The target is a DUF4351 domain-containing protein from an unclassified Okeania, possibly just one domain of it.

Target sequence: MSPEELEIVENRGIAMQDERGRIAYAEEQGEARGEAKGRLNQAIALVKLLIIQRFGEVSEDISSQIEGLPLADVEDLVKAFLSFNSLQDLESWLQERLI

The binder is an 89-residue minibinder, starting from: NKSSSAGGGLSPAERRELLRIMIELLAAIIRAVVDQDNRPVRRLVREIMRRGDAEIRRRIRRVRRLAVVDGDPRAATRLLLTVMLELAQ

Modelled complex:
């Protein structure tokens, strides 16, 4: 194999390895985002369960607002939850977070 | 044959301290779903076990089993909230 042929084979091998690495990384990032989103949705479902258990039902409007919360606000909601005396308290709490 | 609620033999200060730890446990159960890590749940359960009466210990062991062993955070959060509401009375 000539030096030129060897360099071409090595460059193709490097390029194929880099492309495989990019594809695998992209697939891992996509799967990780989907799995993380799924776990956040499960956490939000737990919060809605707490609301239903204490207050009976959760309106679609409240449900949508909770679904928009980042995890840190979900945790803060849980920590404040026992102090709520009504759904109105929850609604007021959520309004403070939306803006 | 005597019915007892959670925390009936505890002082008001002891009930408040346990309630504080249970609030953290409830948040930790929900967080563990996201992080896939039950170590904070186990730690907070141990804190409650050291402070609770027999009834609280029994129910918190079941919360731990539901959350950590059974992988059923929905049942765990329902049970824990029930205990917390009883304790807050």
């Amino acid at each position: 194999m000539s030096p030129e042929e060897l360099e071409i084979v090595e460059n193709r091998g490097i390029a194929m390895q880099d492309e495989r690495g990019r594809i695998a990384y992209a697939e891992e990032q996509g799967e990780a985002r989907g799995e993380a989103k799924g776990r956040l949705n499960q956490a939000i479902a737990l919060v809605k369960l707490l609301i239903i258990q204490r207050f009976g039902e959760v309106s679609e409007d409240i449900s949508s607002q909770i679904e928009g919360l980042p995890l840190a606000d979900v945790e803060d909601l849980v920590k404040a939850f026992l102090s709520f005396n009504s759904l109105q308290d929850l609604e007021s709490w959520l309004q403070e977070r939306l803006i | 044959n005597k019915s007892s609620s959670a925390g009936g033999g505890l002082s008001p200060a002891e009930r408040r301290e346990l309630l504080r730890i249970m609030i953290e446990l409830l948040a930790a159960i929900i967080r563990a779903v996201v992080d896939q890590d039950n170590r904070p749940v186990r730690r907070l359960v141990r804190e409650i076990m050291r402070r609770g009466d027999a009834e609280i210990r029994r129910r918190i062991r079941r919360v731990r089993r539901l959350a950590v062993v059974d992988g059923d955070p929905r049942a765990a959060t329902r049970l824990l909230l029930t205990v917390m509401l009883e304790l807050a009375q």

The site is helical. It includes the target's nonpolar Leu46, Leu49, Leu50, Leu71, Val78, Phe81 and Leu82, along with its polar or charged Arg39, Gln53, Arg54, Glu75 and Lys79. The binder faces it with its first and fourth helices.

All structures and outcomes here are computed predictions, untested by experiment. Each trial makes replacements in the reference, the best binder so far, and is compared with it.

Does a binder with phenylalanine in place of Leu26 and glutamine in place of Pro73 hold the target more tightly?

Prediction: Seemingly not; its grip stays similar. The ring meets the target's Leu50 and Val78 as leucine does, while glutamine only grazes the target's Leu46, where proline rests. The pose shifts, with gains and losses elsewhere that may cancel. The starting design remains the reference.

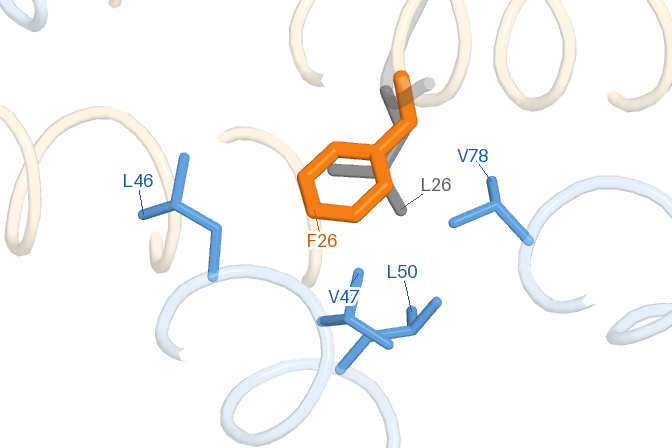
Phenylalanine in place of Leu26 near target Leu50 and Val78, with the old binder laid onto the new pose, the old side chain gray, the new one orange and target residues blue. These views use one predicted model apiece and draw its polar contacts as dashes; the text counts only contacts that most of the models share.

What verdict would you give arginine in place of Glu24 together with glutamate in place of Ile30?

Prediction: Unfavorable; binding drops sharply, and no reliable pose emerges. In the reference, Glu24 forms a salt bridge with the target's Lys79, and Ile30 nestles against the target's Ala43, Leu46 and Val78. One replacement would bring like charges together and the other would put a charge in a greasy patch. Either could be responsible.

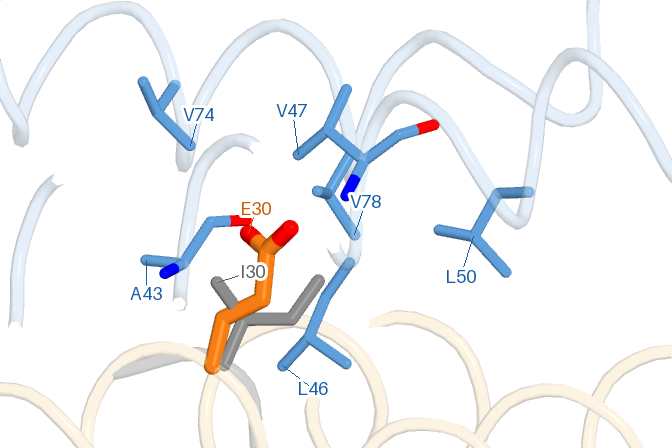
Glutamate in place of Ile30, laid onto the earlier pose near target Ala43, Leu46 and Val78.

What's the binding verdict on tyrosine in place of Leu85?

Prediction: Unfavorable, with much weaker binding. Tyrosine keeps leucine's contact with the target's Leu82, but the binder's Leu19 loses that same partner. The binder's Arg78 also lets go of the target's Gln53, backbone hydrogen bond included. The larger ring may unsettle the neighboring packing.

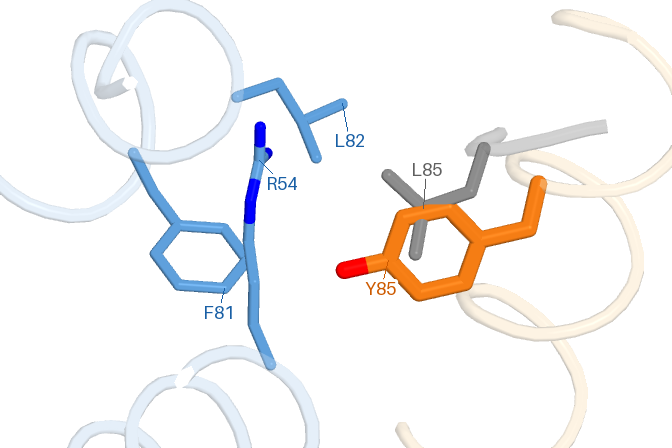
Tyrosine in place of Leu85, with target Arg54, Phe81 and Leu82.

How would you rate phenylalanine in place of Leu26 combined with glycine in place of Pro73?

Prediction: Harmful to binding, most likely. Phenylalanine again keeps the target's Leu50 and Val78, while glycine scarcely reaches the target's Leu46. Among other shifts, the backbone hydrogen bond from binder Arg78 to target Gln53 disappears. This variant differs from the first only at position 73, which suggests that glycine, flexible and without a side chain, serves less well there than glutamine.

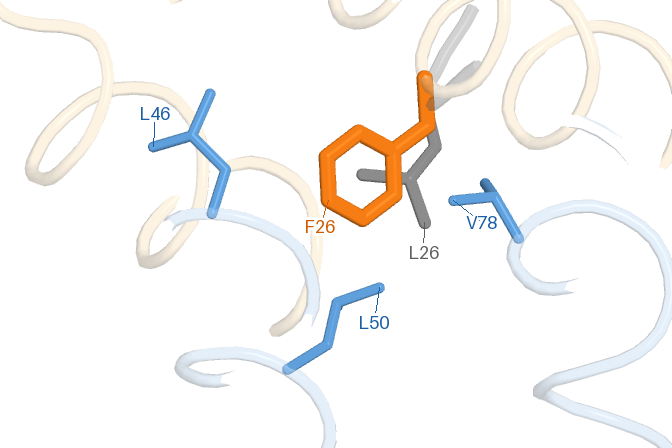
Phenylalanine in place of Leu26, with target Leu46, Leu50 and Val78.

Would a binder with methionine in place of Leu81 and phenylalanine in place of Leu85 outcompete the reference?

Prediction: No, plausibly it would lose. Methionine retains the target's Leu50 and Phe81 but gives up Gln53, against which the binder's Arg78 also stops packing. Phenylalanine keeps the target's Leu82 and adds its Arg54. Both variants with a ring at position 85 fare poorly, though methionine may share the blame here.

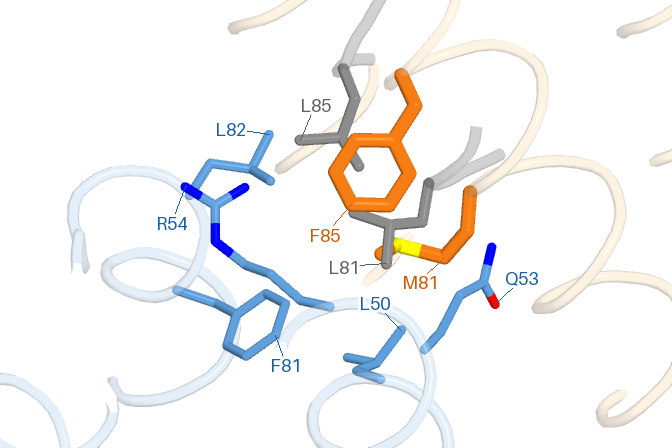
Methionine in place of Leu81 and phenylalanine in place of Leu85, with target Leu50, Gln53, Arg54, Phe81 and Leu82.

Does the grip tighten with aspartate in place of Glu24 and lysine in place of Leu26?

Prediction: Seemingly not; it loosens greatly, leaving no dependable pose. Aspartate keeps the negative charge but may be too short to reach the target's Lys79. Lysine brings a charge to where leucine lies against the target's nonpolar Leu50 and Val78. The trial cannot separate these costs.

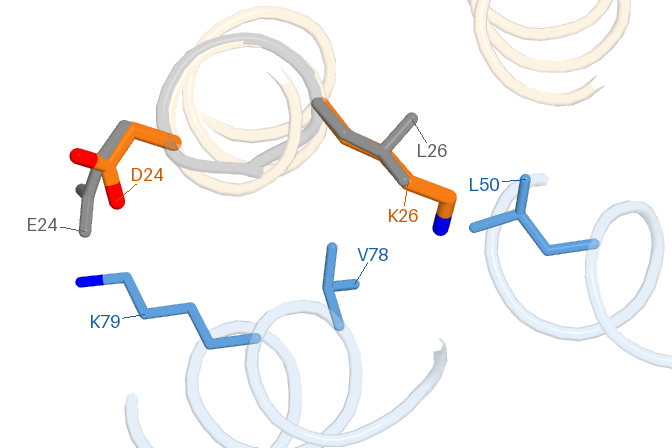
Lysine in place of Leu26 and aspartate in place of Glu24, laid onto the earlier pose with target Leu50, Val78 and Lys79.

What verdict would you give glutamate in place of Val34?

Prediction: Unfavorable; binding falls steeply, and the complex cannot be placed with confidence. Valine sits against the target's Leu71 and makes a backbone hydrogen bond with the target's Arg39. Although that arginine might seem to invite an acid, the side chain's own contact is nonpolar, and a carboxylate there is probably costly to bury.

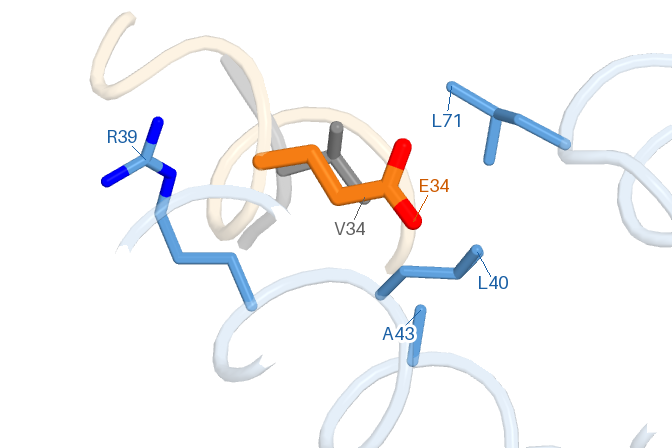
Glutamate in place of Val34, laid onto the earlier pose with target Arg39, Leu40, Ala43 and Leu71.

What's the binding verdict on asparagine in place of Arg31?

Prediction: Unfavorable, with far weaker binding and no trustworthy pose. Arginine does two jobs, lying along the target's Leu71 and Glu75 and forming a salt bridge with that glutamate. Short, neutral asparagine probably lacks both the reach and the charge required.

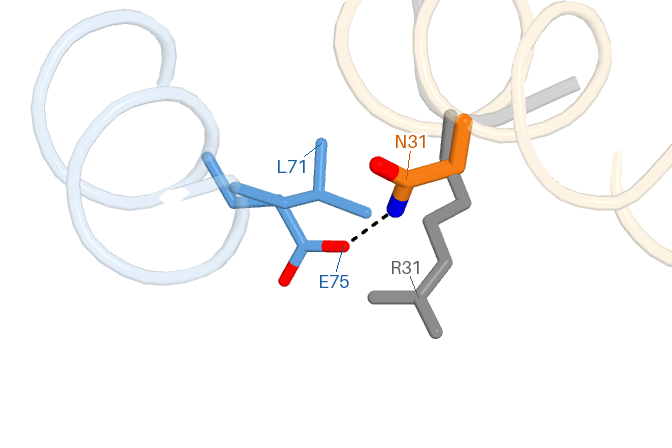
Asparagine in place of Arg31, with target Leu71 and Glu75.

How would you rate valine in place of Ile30 along with serine in place of Ala32?

Prediction: Neutral for binding, most likely. Valine, one carbon smaller, still meets the target's Ala43 and Leu46 but no longer its Val78. Position 32 has no lasting target contact either way. A smaller nonpolar side chain thus seems tolerable at position 30, but the reference is unchanged.

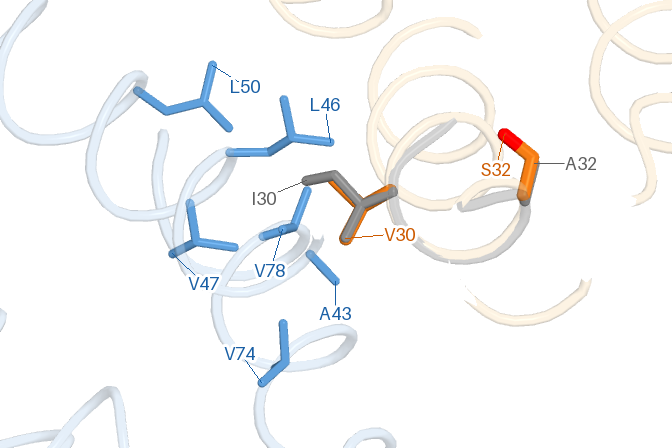
Valine in place of Ile30 and serine in place of Ala32, with target Ala43, Leu46 and Val78.

Would a binder with tryptophan in place of Arg74 outcompete the reference?

Prediction: No, plausibly it would lose by a wide margin. Tryptophan keeps arginine's contacts with the target's Leu46 and Leu49 and adds Ala45. Elsewhere, however, the binder's Leu19 leaves target Leu82, its Arg31 leaves target Leu71, and its Gln36 loses a hydrogen bond to target Arg39. The rigid ring may fit locally at the expense of the wider interface.

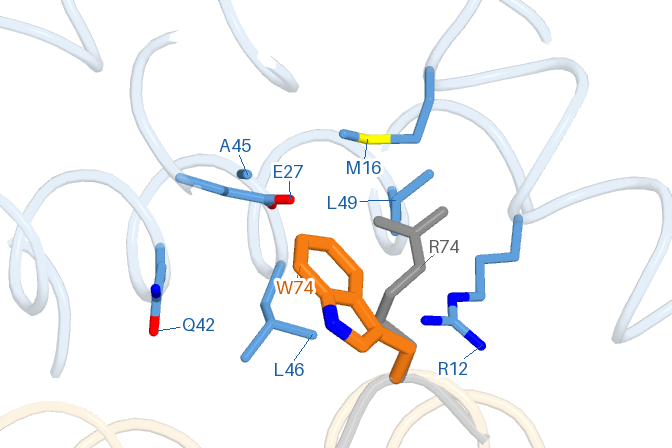
Tryptophan in place of Arg74 near target Ala45, Leu46 and Leu49, with the old binder laid onto the new pose.

Does phenylalanine in place of Val33 give a tighter hold on the target?

Prediction: Seemingly not; the hold is much looser. Both side chains touch the target's Gln42. The binder's Val34 gains contact with target Arg39, but its Gln36 loses the hydrogen bond to that arginine, and its Arg78 leaves target Leu49. The extra bulk appears to disturb the fit without finding a new partner.

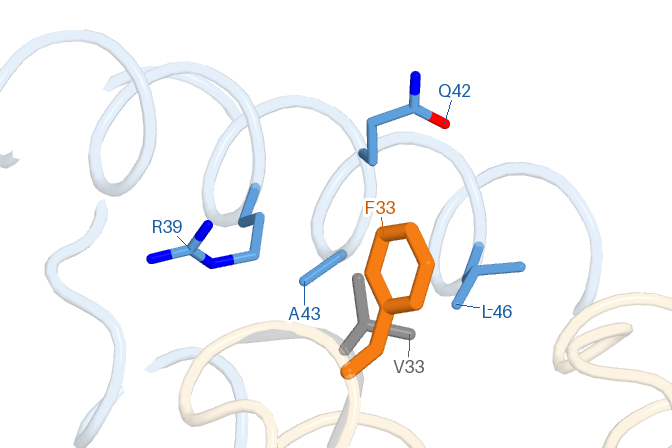
Phenylalanine in place of Val33, with target Arg39, Gln42, Ala43 and Leu46.

What verdict would you give asparagine in place of Lys2?

Prediction: Favorable; binding goes up. Neither residue makes a steady target contact from this loop, and the only interface change is that binder Leu19 stops packing against target Leu82. The contacts do not explain the gain. This variant becomes the reference.

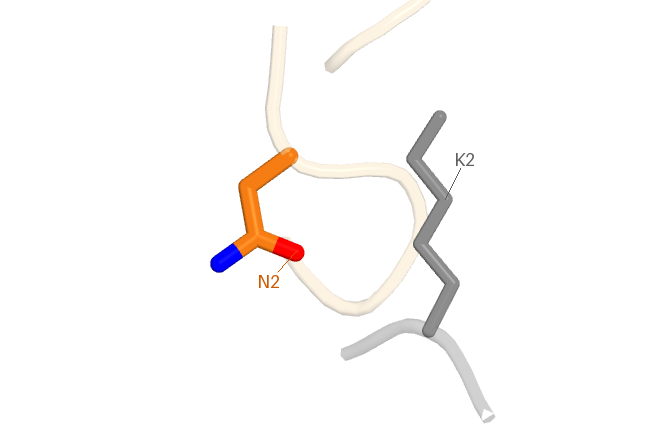
Asparagine in place of Lys2, with the old binder laid onto the new pose and no target residue close enough to draw.

What's the binding verdict on arginine in place of Ala88?

Prediction: Favorable, with stronger binding. Alanine has no stable contact, whereas arginine reaches the target's Leu82, lying against it and hydrogen bonding to its backbone. This apparently outweighs the like charge of the target's nearby Arg54 and the lost contacts of binder Thr77 with target Leu50 and binder Met84 with target Leu82. Arg88 joins Asn2 in the reference.

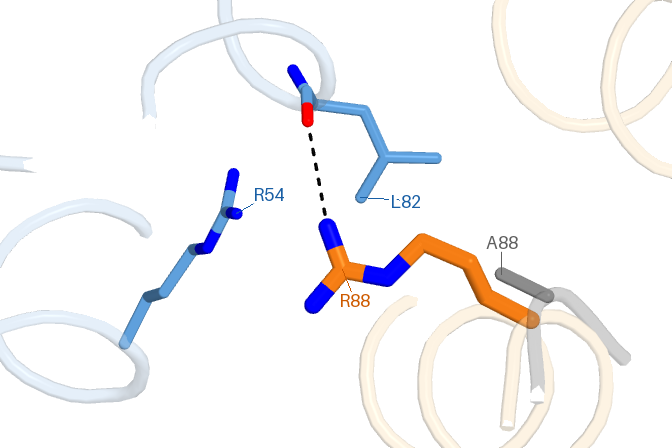
Arginine in place of Ala88, with target Arg54 and Leu82.

How would you rate lysine in place of Leu19?

Prediction: Harmful to binding, most likely. Leucine only brushes the target's Leu82 in this reference, and lysine makes no steady contact. The binder's Met84 regains that leucine, but its Ala27 leaves target Val78, and its Arg78 loses both target Leu49 and the backbone hydrogen bond to target Gln53. Leu19 may help indirectly, by supporting the binder's helices.

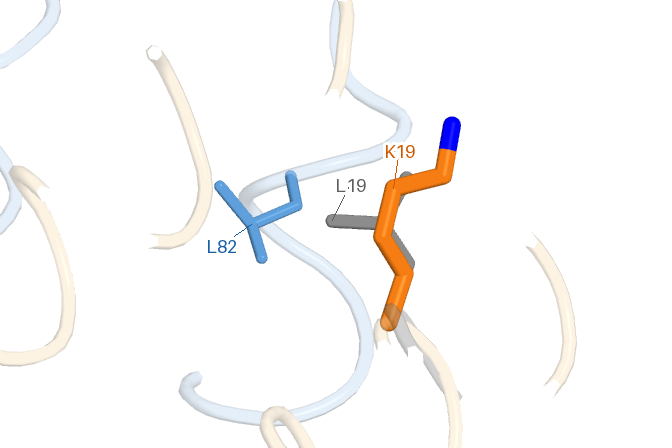
Lysine in place of Leu19, with target Leu82.

Would a binder with arginine in place of Ala54 outcompete the reference?

Prediction: Plausibly not; they look evenly matched. This position, on the binder's third helix, has no persistent target contact with either side chain, so the added charge probably has little to act on. Alanine stays.

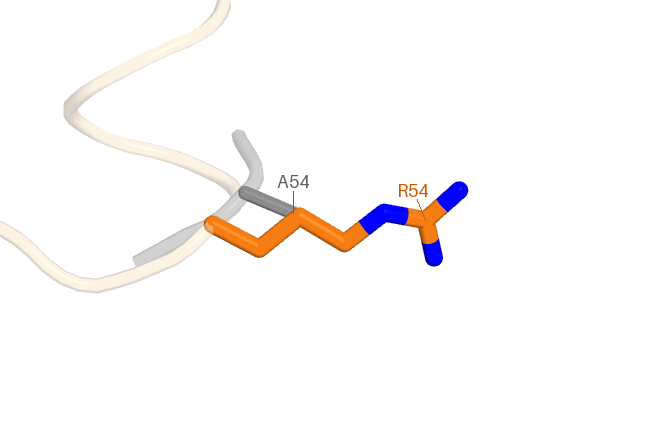
Arginine in place of Ala54, with no target residue near enough to draw.

Does the binder hold on more tightly with alanine in place of Arg31?

Prediction: Seemingly not; its grip loosens. Alanine still touches the target's Glu75 but loses the salt bridge and the contact with target Leu71. The binder's Asp35 now lies close to Glu75, a likely repulsion. Together with the asparagine trial, this suggests that position 31 needs length and positive charge.

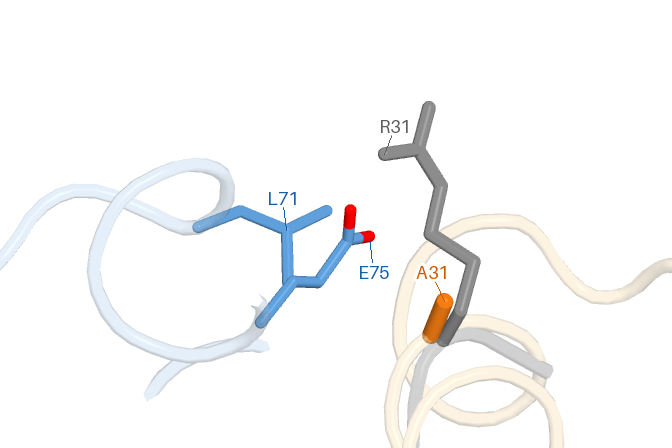
Alanine in place of Arg31, with target Leu71 and Glu75.

What verdict would you give alanine in place of Thr77 together with glutamine in place of Arg78?

Prediction: Favorable; binding rises. Threonine only skims the target's Leu46, Leu49 and Leu50, whereas alanine settles against Leu46 and Leu50. Glutamine preserves arginine's contact with target Leu49 and its backbone hydrogen bond to target Gln53, and also packs against that glutamine. The binder's Leu85 gains target Arg54 and Leu82, while its first helix trades a few contacts. A small nonpolar residue may let the fourth helix sit more snugly, but neither replacement can be credited alone. Both are kept.

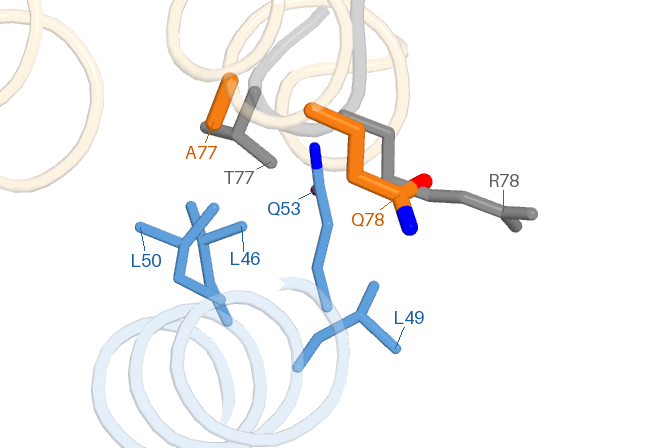
Glutamine in place of Arg78 and alanine in place of Thr77, with target Leu46, Leu49, Leu50 and Gln53.

The best design overall carries Asn2, Ala77, Gln78 and Arg88. It is predicted to bind far better than the start, with a confidently modelled interface.

Final sequence: NNSSSAGGGLSPAERRELLRIMIELLAAIIRAVVDQDNRPVRRLVREIMRRGDAEIRRRIRRVRRLAVVDGDPRAAAQLLLTVMLELRQ

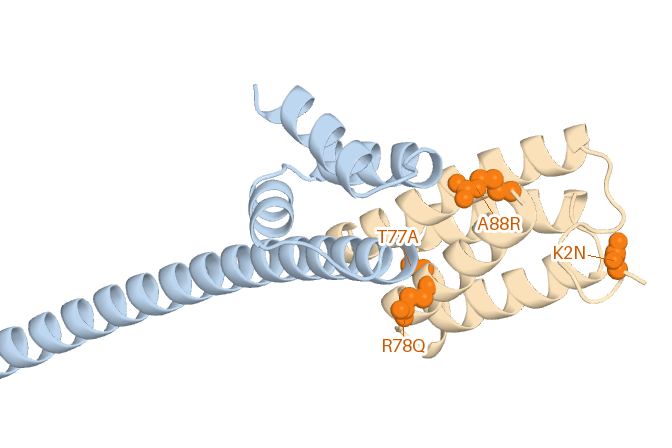
The whole final complex, with the target pale blue, the binder pale orange and side chains that differ from the start as orange spheres.

For this target, the predictions favor a nonpolar core with polar partners around it. On the binder's first helix, Ile23, Leu26, Ile30 and Val34 cover the target's Leu82, Leu50, Val78, Leu46 and Leu71. Phenylalanine at 26 and valine at 30 can be tolerated, each judged alongside another replacement. Around that core, the favored design pairs Arg31 with target Glu75, Glu24 with target Lys79, and Gln36 with target Arg39.

On the fourth helix, the predictions favor Ala77 with Gln78 against the target's leucines and Gln53, leucines at 81 and 85, and a long hydrogen bond donor, Arg88, reaching the target's Leu82 backbone.

They disfavor charges at binder positions 19 and 34, and probably 26 and 30, as well as short neutral residues at 31, glycine at 73, and aromatic rings at 33, 74 and 85. An added local contact is no guarantee of better predicted binding when contacts elsewhere give way.